Mutational analysis of a minibinder against ThiamineS protein

Target, ThiamineS protein from Bacillota: MPGLRPKGEVTAMARIELRAFGPLMKIFSHRGWPFPLHVEIAPGDTPGTLLKRLEIPEEQVEVVFVNGRVEKMSHPLQDGDRVAFVPPGIPSIHRVMLGFYGKKQ

Starting binder: SRERRRIIERLKRLIRKNGKPGSENKEIIEEMLEFVLEDAGSIDEETVRFFSRLLRRNGINPKPVIEELRQLA

In silico complex, binder last:
């Protein structure tokens, strides 16, 4: 049901390719989603707004990759982006540096 | 490219060879690394630091992996 749009008046919508790692892949399988999931996006969409729209709790994602780079949840998405969500507990348990907090935030 | 694919496979072998029990995390690390390298023309230092910490946390000596990754940056 998500992504329904009028045909004939709007050409191609911007889309991204979404993957998830580890336990997050169970969400895809439980929902019957393909791997990867292609998701329509609008200008201003970010990994954060995408998570909300897909009803994936933000606390289930610790790190986001966009096009092979660690990016913030506020990073603007563009047509053709390759996005991946990484769950907590894989990247690090004990962080004292702000590098990942900065990207996650 | 063929060189990039060879680097990816070499990195995956390093991870498999040096990992502690907890194979689930090793496979996830390999998948993340392949995902990153298939797309990126270059890799920034923040991503390199991410993998360095990830590998170390999982009992894998990060130095040879990081040296390979930096050749792609």
């Amino acid at each position: 049901m998500p992504g329904l749009r009028p045909k004939g008046e709007v050409t191609a919508m911007a889309r991204i390719e979404l993957r998830a790692f580890g336990p997050l892949m169970k969400i895809f399988s439980h929902r019957g989603w393909p791997f990867p999931l292609h998701v329509e996006i609008a200008p201003g969409d970010t990994p954060g707004t995408l998570l909300k729209r897909l009803e994936i709790p933000e606390e289930q994602v610790e790190v986001v990759f966009v096009n092979g780079r660690v990016e913030k949840m506020s990073h603007p998405l563009q047509d053709g982006d390759r996005v991946a969500f990484v769950p907590p507990g894989i990247p690090s348990i004990h962080r004292v540096m702000l590098g990942f907090y900065g990207k996650k935030q | 490219s063929r060189e990039r694919r060879r680097i990816i496979e070499r990195l995956k072998r390093l991870i498999r060879k040096n990992g502690k029990p907890g194979s689930e995390n090793k496979e996830i690390i390999e998948e993340m690394l392949e995902f990153v390298l298939e797309d990126a023309g270059s890799i920034d230092e923040e991503t390199v630091r991410f993998f360095s910490r990830l590998l170390r946390r999982n009992g894998i000596n990060p130095k040879p992996v990081i040296e390979e990754l930096r050749q792609l940056a």

All structures and changes in binding are computed predictions, not measurements.

1. Binder Lys63 to Arg is predicted to leave binding essentially unchanged. Neither side chain at this helix 4 position makes lasting contact with the target, and the starting sequence remains the working design.

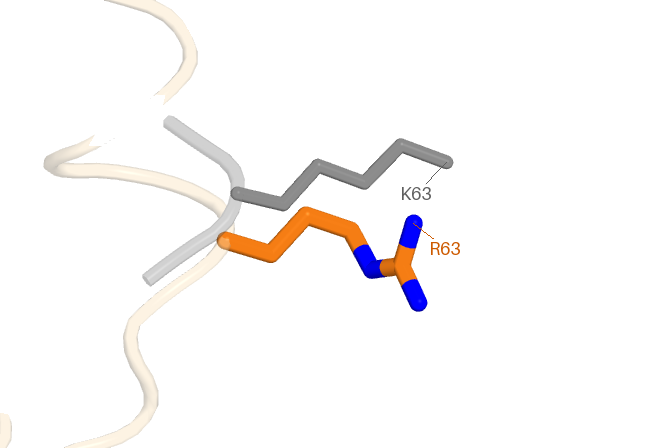
Binder Lys63 to Arg, with the old side chain gray and the new one orange; target residues, blue in close-ups, are too distant to appear. Throughout, dashed lines are the polar contacts of just the one model drawn; a bond that most other predictions lack is treated as absent in the text.

2. Phe50 to Leu, in binder helix 3, is predicted to impair binding. Phenylalanine lies against target Val63, Phe65 and Val70, whereas leucine misses Val70. Binder Thr47 also loses its hydrogen bond to the Val70 backbone, and binder Phe51 leaves Phe65. Leucine may be too small for this hydrophobic patch, and is not kept.

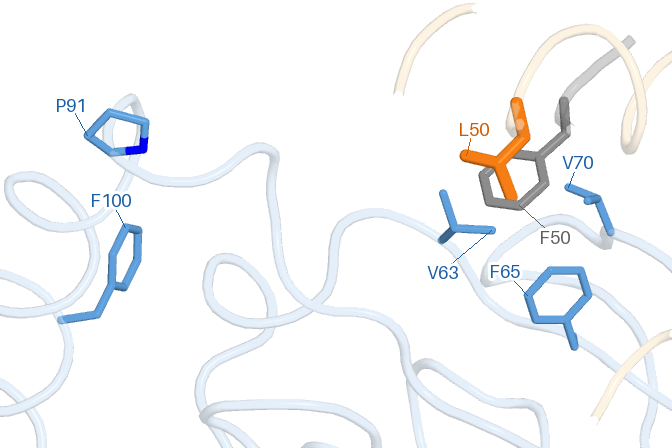
Binder Phe50 to Leu, with target Val63, Phe65 and Val70.

3. The mutant combining binder Asp39 to Glu, Glu46 to Lys and Phe50 to Leu ranks lower and is dropped. In helix 2, Glu39 keeps the salt bridge to target Arg82 but leaves target Asn67. In helix 3, Lys46 gains a hydrogen bond to the target Val70 backbone. The losses seen with Leu50 alone recur, so that mutation may account for the decline.

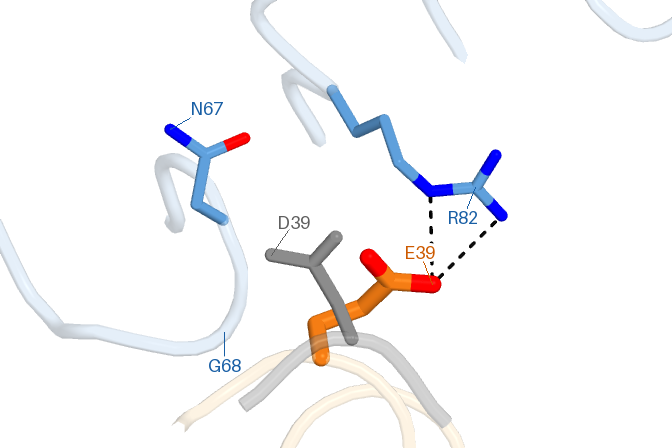
Binder Asp39 to Glu, with target Asn67, Gly68 and Arg82.

4. Together, binder Phe35 to Trp, Val36 to Gln and Phe50 to Ile are expected to hurt binding severely. In the working design, which is retained, helix 2 sets Phe35 against target Arg19, Phe21, Arg82 and Ala84, and Val36 against target Phe65 and Gly68. The mutant cannot be placed reliably on the target, so its contacts offer no explanation.

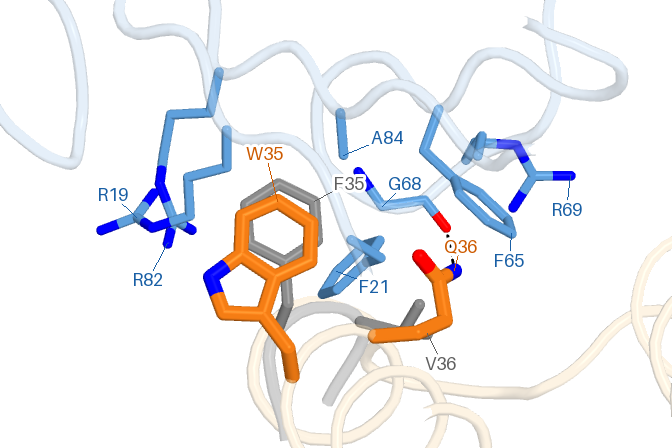
Binder Phe35 to Trp and Val36 to Gln, with target Arg19, Phe21, Phe65, Gly68 and Arg82.

5. The predicted effect of Leu54 to Lys, in binder helix 3, is neutral. Nonpolar contact with target Ile90 gives way to a salt bridge with target Glu62, perhaps an even exchange. Leu54 stays.

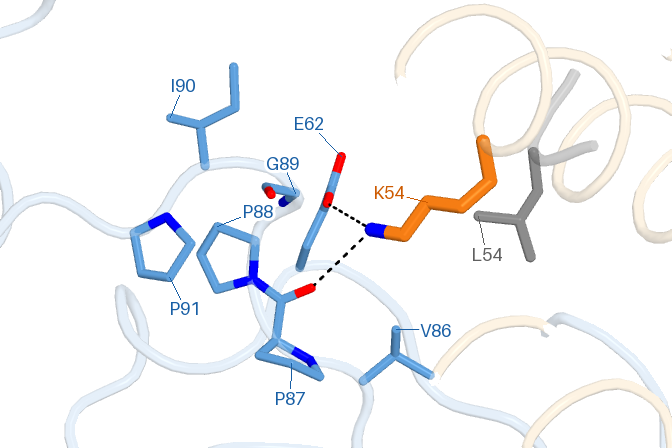
Binder Leu54 to Lys, with target Glu62 and Ile90.

6. Asp44 to Gln, in the binder loop before helix 3, ranks lower and is discarded. Glutamine still touches target Arg69 and adds a hydrogen bond to the target Val70 backbone. However, binder Thr47 loses its own bond there, binder Phe50 leaves Val70, and binder Phe51 leaves target Phe65. The new bond seems to come at the expense of helix 3's fit.

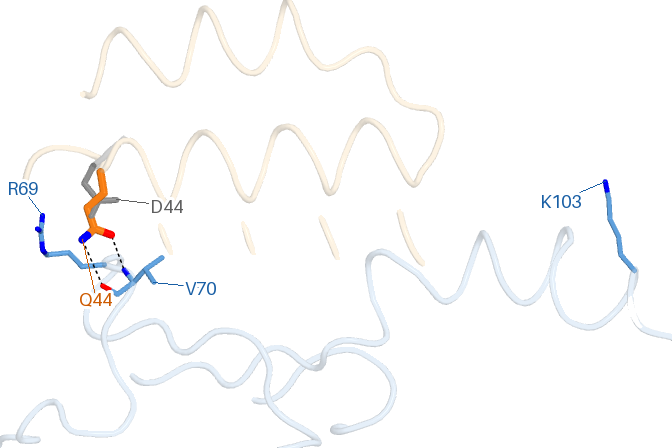
Binder Asp44 to Gln, with target Arg69, Val70 and Lys103.

7. Together, binder Ile28 to Met, Phe35 to Trp and Lys63 to Arg are predicted to improve binding, and this mutant becomes the working design. In helix 2, Met28 keeps target Gly22 and trades target Ile90 for Phe21. Trp35 retains the partners of phenylalanine and adds target Phe65 and Val83. Arg63, neutral alone, still has no stable partner. Broader coverage by the indole ring is a plausible cause, but cannot be separated from the effect of Met28.

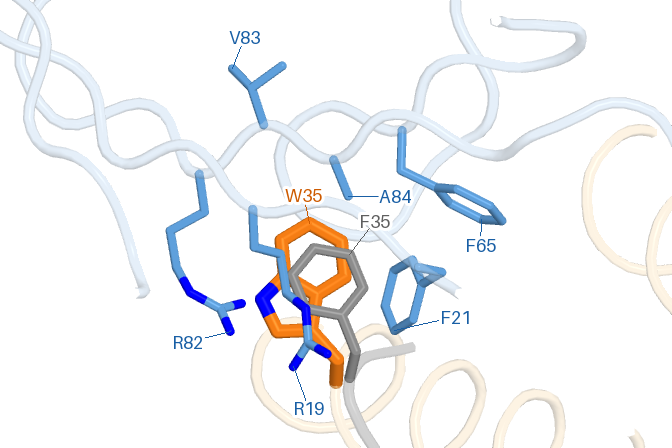
Binder Phe35 to Trp, with target Arg19, Phe21, Phe65, Arg82, Val83 and Ala84.

8. Binder Glu46 to Arg ranks level with the working design and is not adopted. Like glutamate, arginine rests on target Val70, and it adds a hydrogen bond to that backbone and a salt bridge to target Glu71. Losses elsewhere, including the bridge from binder Arg57 to target Glu62, may offset these gains.

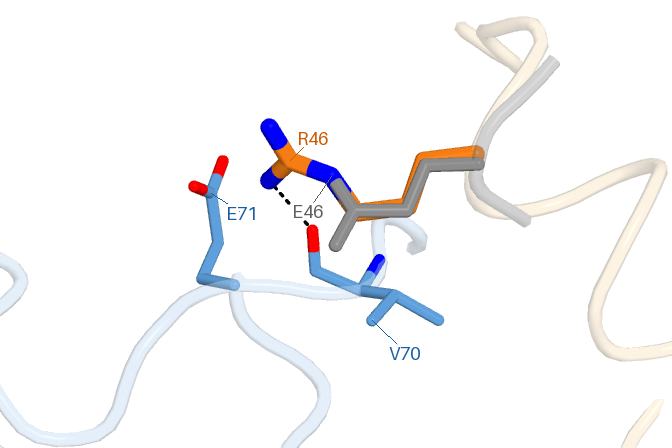
Binder Glu46 to Arg, with target Val70 and Glu71.

9. For binder Trp35 to Tyr, Val36 to Phe and Thr47 to Met, the predicted effect is strongly negative. Tyr35 forms hydrogen bonds to the backbone of target Asn67, Gly68 and Arg82, and Phe36 keeps valine's partners. The binder shifts, however, and Met47, lacking a hydroxyl, loses the bond to target Val70. That loss or the extra bulk at position 36 could be responsible. None of the mutations is kept.

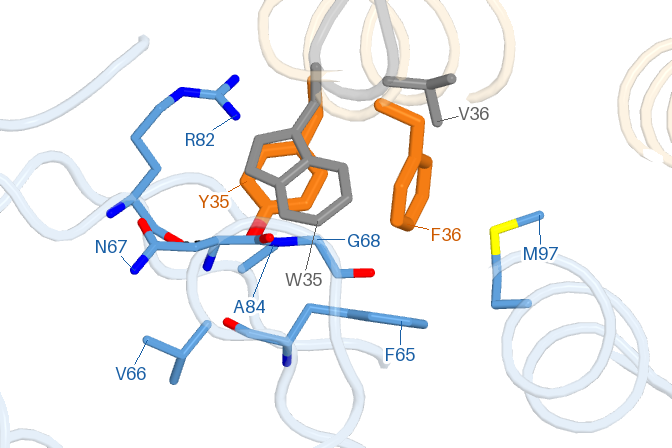
Binder Trp35 to Tyr and Val36 to Phe, with the old binder overlaid on the new pose near target Phe65, Asn67, Gly68 and Arg82.

10. Binder Glu46 to Tyr is expected to hurt binding and is set aside. The ring only grazes target Val70, where glutamate made steady contact, and binder Thr47 loses its hydrogen bond. A rigid aromatic group may fit this spot less well than a flexible side chain.

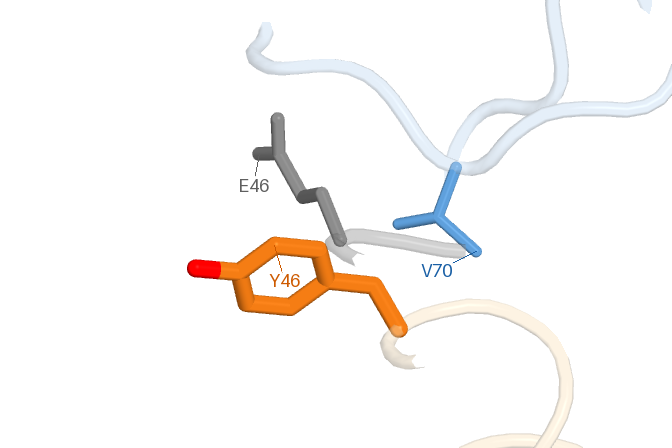
Binder Glu46 to Tyr, with target Val70.

11. The mutant with Glu31 to Lys, Met32 to Phe and Asp39 to Glu, all in binder helix 2, ranks far lower and is dropped. Beforehand, Glu31 pairs with target Arg19, Met32 fits against target Phe21, Phe65 and Val86, and Asp39 pairs with target Arg82. No dependable binding arrangement emerges for the mutant, so charge repulsion at position 31 and crowding at 32 are only conjectures.

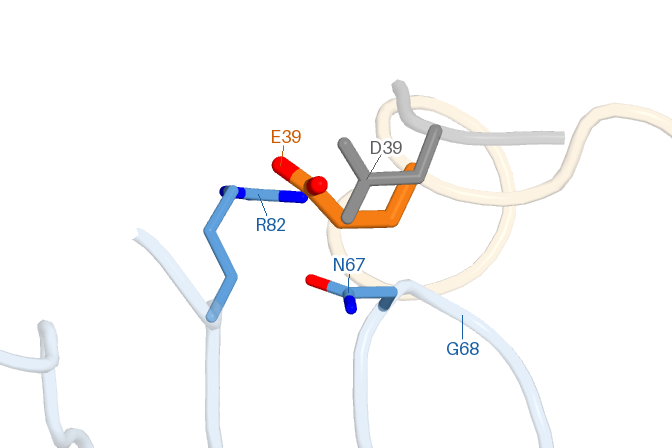
Binder Asp39 to Glu, with the mutant overlaid on the earlier pose near target Asn67, Gly68 and Arg82.

12. Val48 to Ile, in binder helix 3, is expected to help binding and joins the working design. Neither residue steadily contacts the target. Nearby, binder Asp44 and Thr47 gain packing against target Arg69 and Val70, respectively, while binder Phe50 leaves target Val86. The benefit is probably indirect, perhaps through packing within the binder.

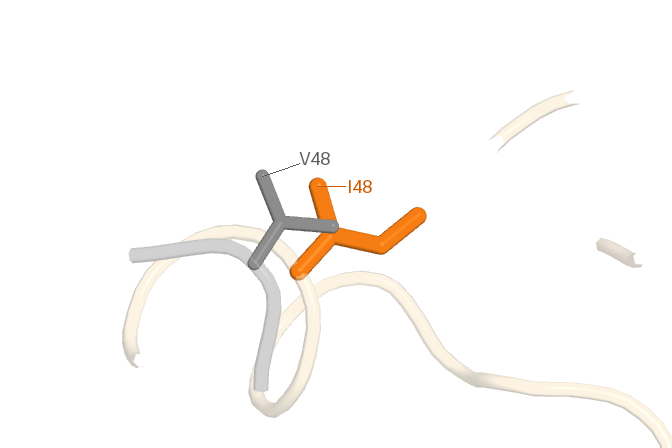
Binder Val48 to Ile, with no target residue near enough to draw.

13. Binder Phe50 to Met is predicted to impair binding, so Phe50 stays. Methionine reaches the same target residues, Val63, Phe65 and Val70, and the contacts therefore do not explain the result. Taken with the leucine mutant, it suggests that this patch prefers a broad aromatic ring to other hydrophobic shapes.

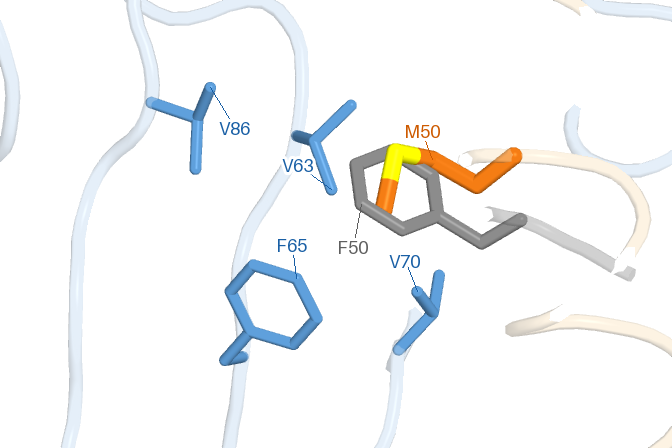
Binder Phe50 to Met, with target Val63, Phe65, Val70 and Val86.

14. The predicted effect of binder Asp39 to Asn is positive, and the mutation is carried forward. A hydrogen bond replaces the salt bridge to target Arg82, and the residue releases target Asn67 and the Gly68 backbone. Binder Trp35 and Ala40 now meet Gly68. A neutral amide may be easier to bury than a carboxylate, letting its neighbors settle against this target loop.

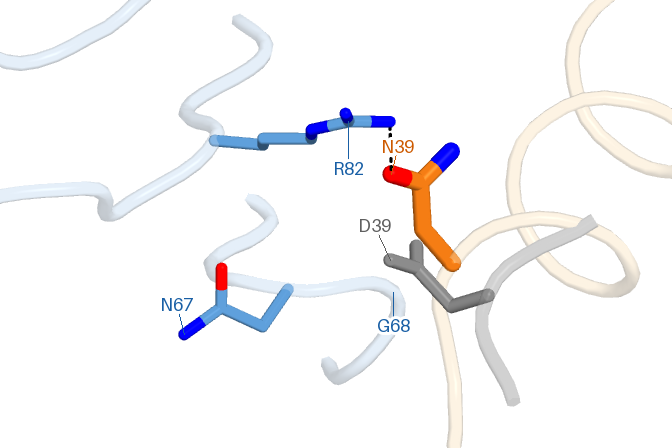
Binder Asp39 to Asn, with target Asn67, Gly68 and Arg82.

15. Ile66 to Val, in binder helix 4, ranks about the same and is not retained. Neither side chain has a lasting target partner, and a new contact between binder Arg57 and target Ile90 brings no evident benefit.

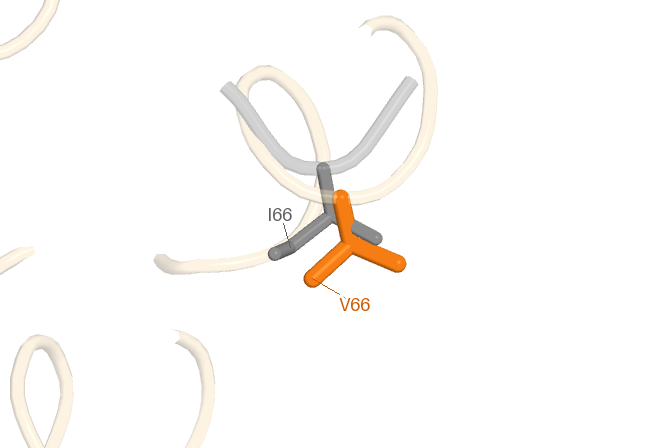
Binder Ile66 to Val, with no target residue in range.

16. Binder Glu46 to Lys is expected neither to help nor to hurt. Packing against target Val70 is replaced by a hydrogen bond to its backbone and a salt bridge to target Glu71. As with arginine, the new polar bonds may barely repay the cost of displacing water. Glu46 remains.

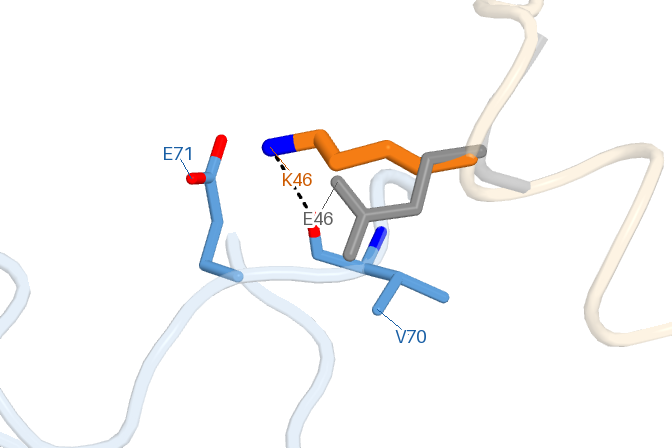
Binder Glu46 to Lys, with target Val70 and Glu71.

17. Ala40 to Gln, in the binder loop after helix 2, is predicted to impair binding greatly and is rejected. Alanine sits against target Gly68, whereas glutamine hydrogen-bonds to that backbone and touches target Arg69. Binder Val36 and Asp44 lose contact with Gly68 and Arg69, respectively, and binder Thr47 loses its hydrogen bond. The longer side chain may wedge the two surfaces apart.

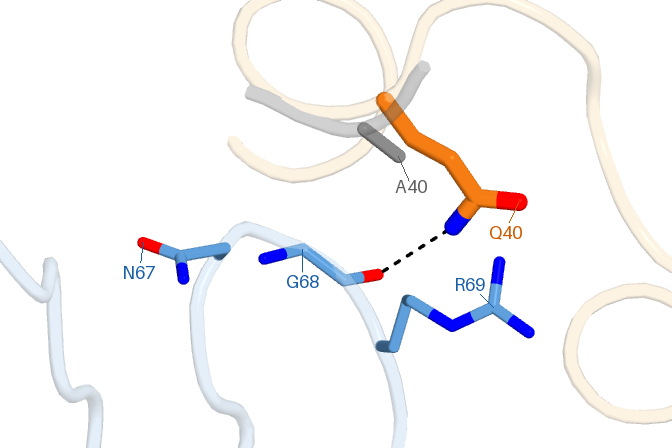
Binder Ala40 to Gln, with target Asn67, Gly68 and Arg69.

18. Ile43 to Gly, in the same binder loop, ranks lower and is not kept. Neither residue steadily engages the target, and the added contact between binder Asn39 and target Asn67 does not explain the decline. Glycine may make the loop too flexible or remove internal support.

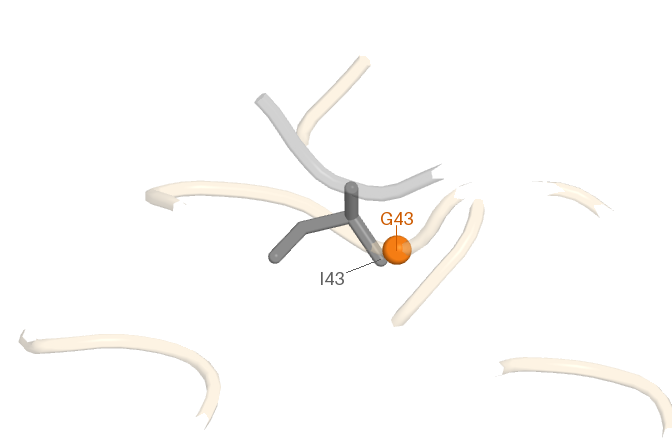
Binder Ile43 to Gly, with no target residue close enough to show.

The best design overall is mutant 14, which carries Ile28 to Met, Phe35 to Trp, Asp39 to Asn, Val48 to Ile and Lys63 to Arg. It ranks far higher than the start, and its interface is predicted with confidence.

Final binder: SRERRRIIERLKRLIRKNGKPGSENKEMIEEMLEWVLENAGSIDEETIRFFSRLLRRNGINPRPVIEELRQLA

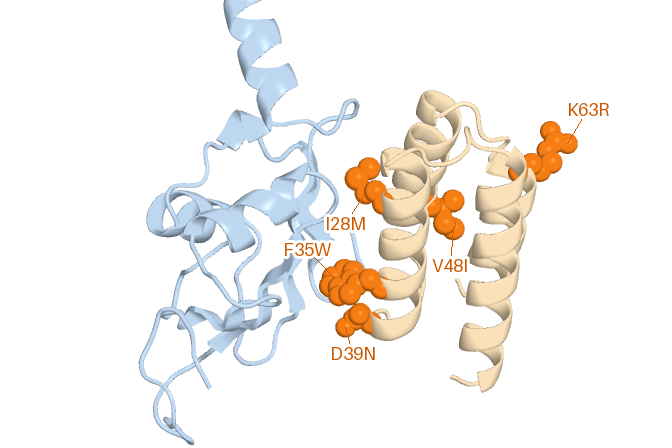
The final complex, with the target pale blue, the binder pale orange and side chains that differ from the start as orange spheres.

Against this target, the predictions favor a hydrophobic face on binder helices 2 and 3. Binder Met28, Met32 and Trp35 gather around target Phe21, while binder Trp35, Val36, Phe50 and Phe51 cover target Phe65. Phenylalanine is preferred to leucine or methionine at position 50. Met28 and Trp35 are supported only in combination, and Ile48 appears to help from outside the interface.

Around this face, the predictions favor a neutral amide at binder position 39 facing target Arg82, a small residue at 40 against target Gly68, and threonine at 47 bonded to the target Val70 backbone. Every mutant seen to lose that bond ranks lower. New salt bridges from binder positions 46 or 54 bring no predicted gain. The predictions argue against glutamine at 40 or 44, glycine at 43 and tyrosine at 46. Mutations at 31, 32 and 36 also warrant caution, although they appear only in combinations that rank far lower and cannot be judged individually.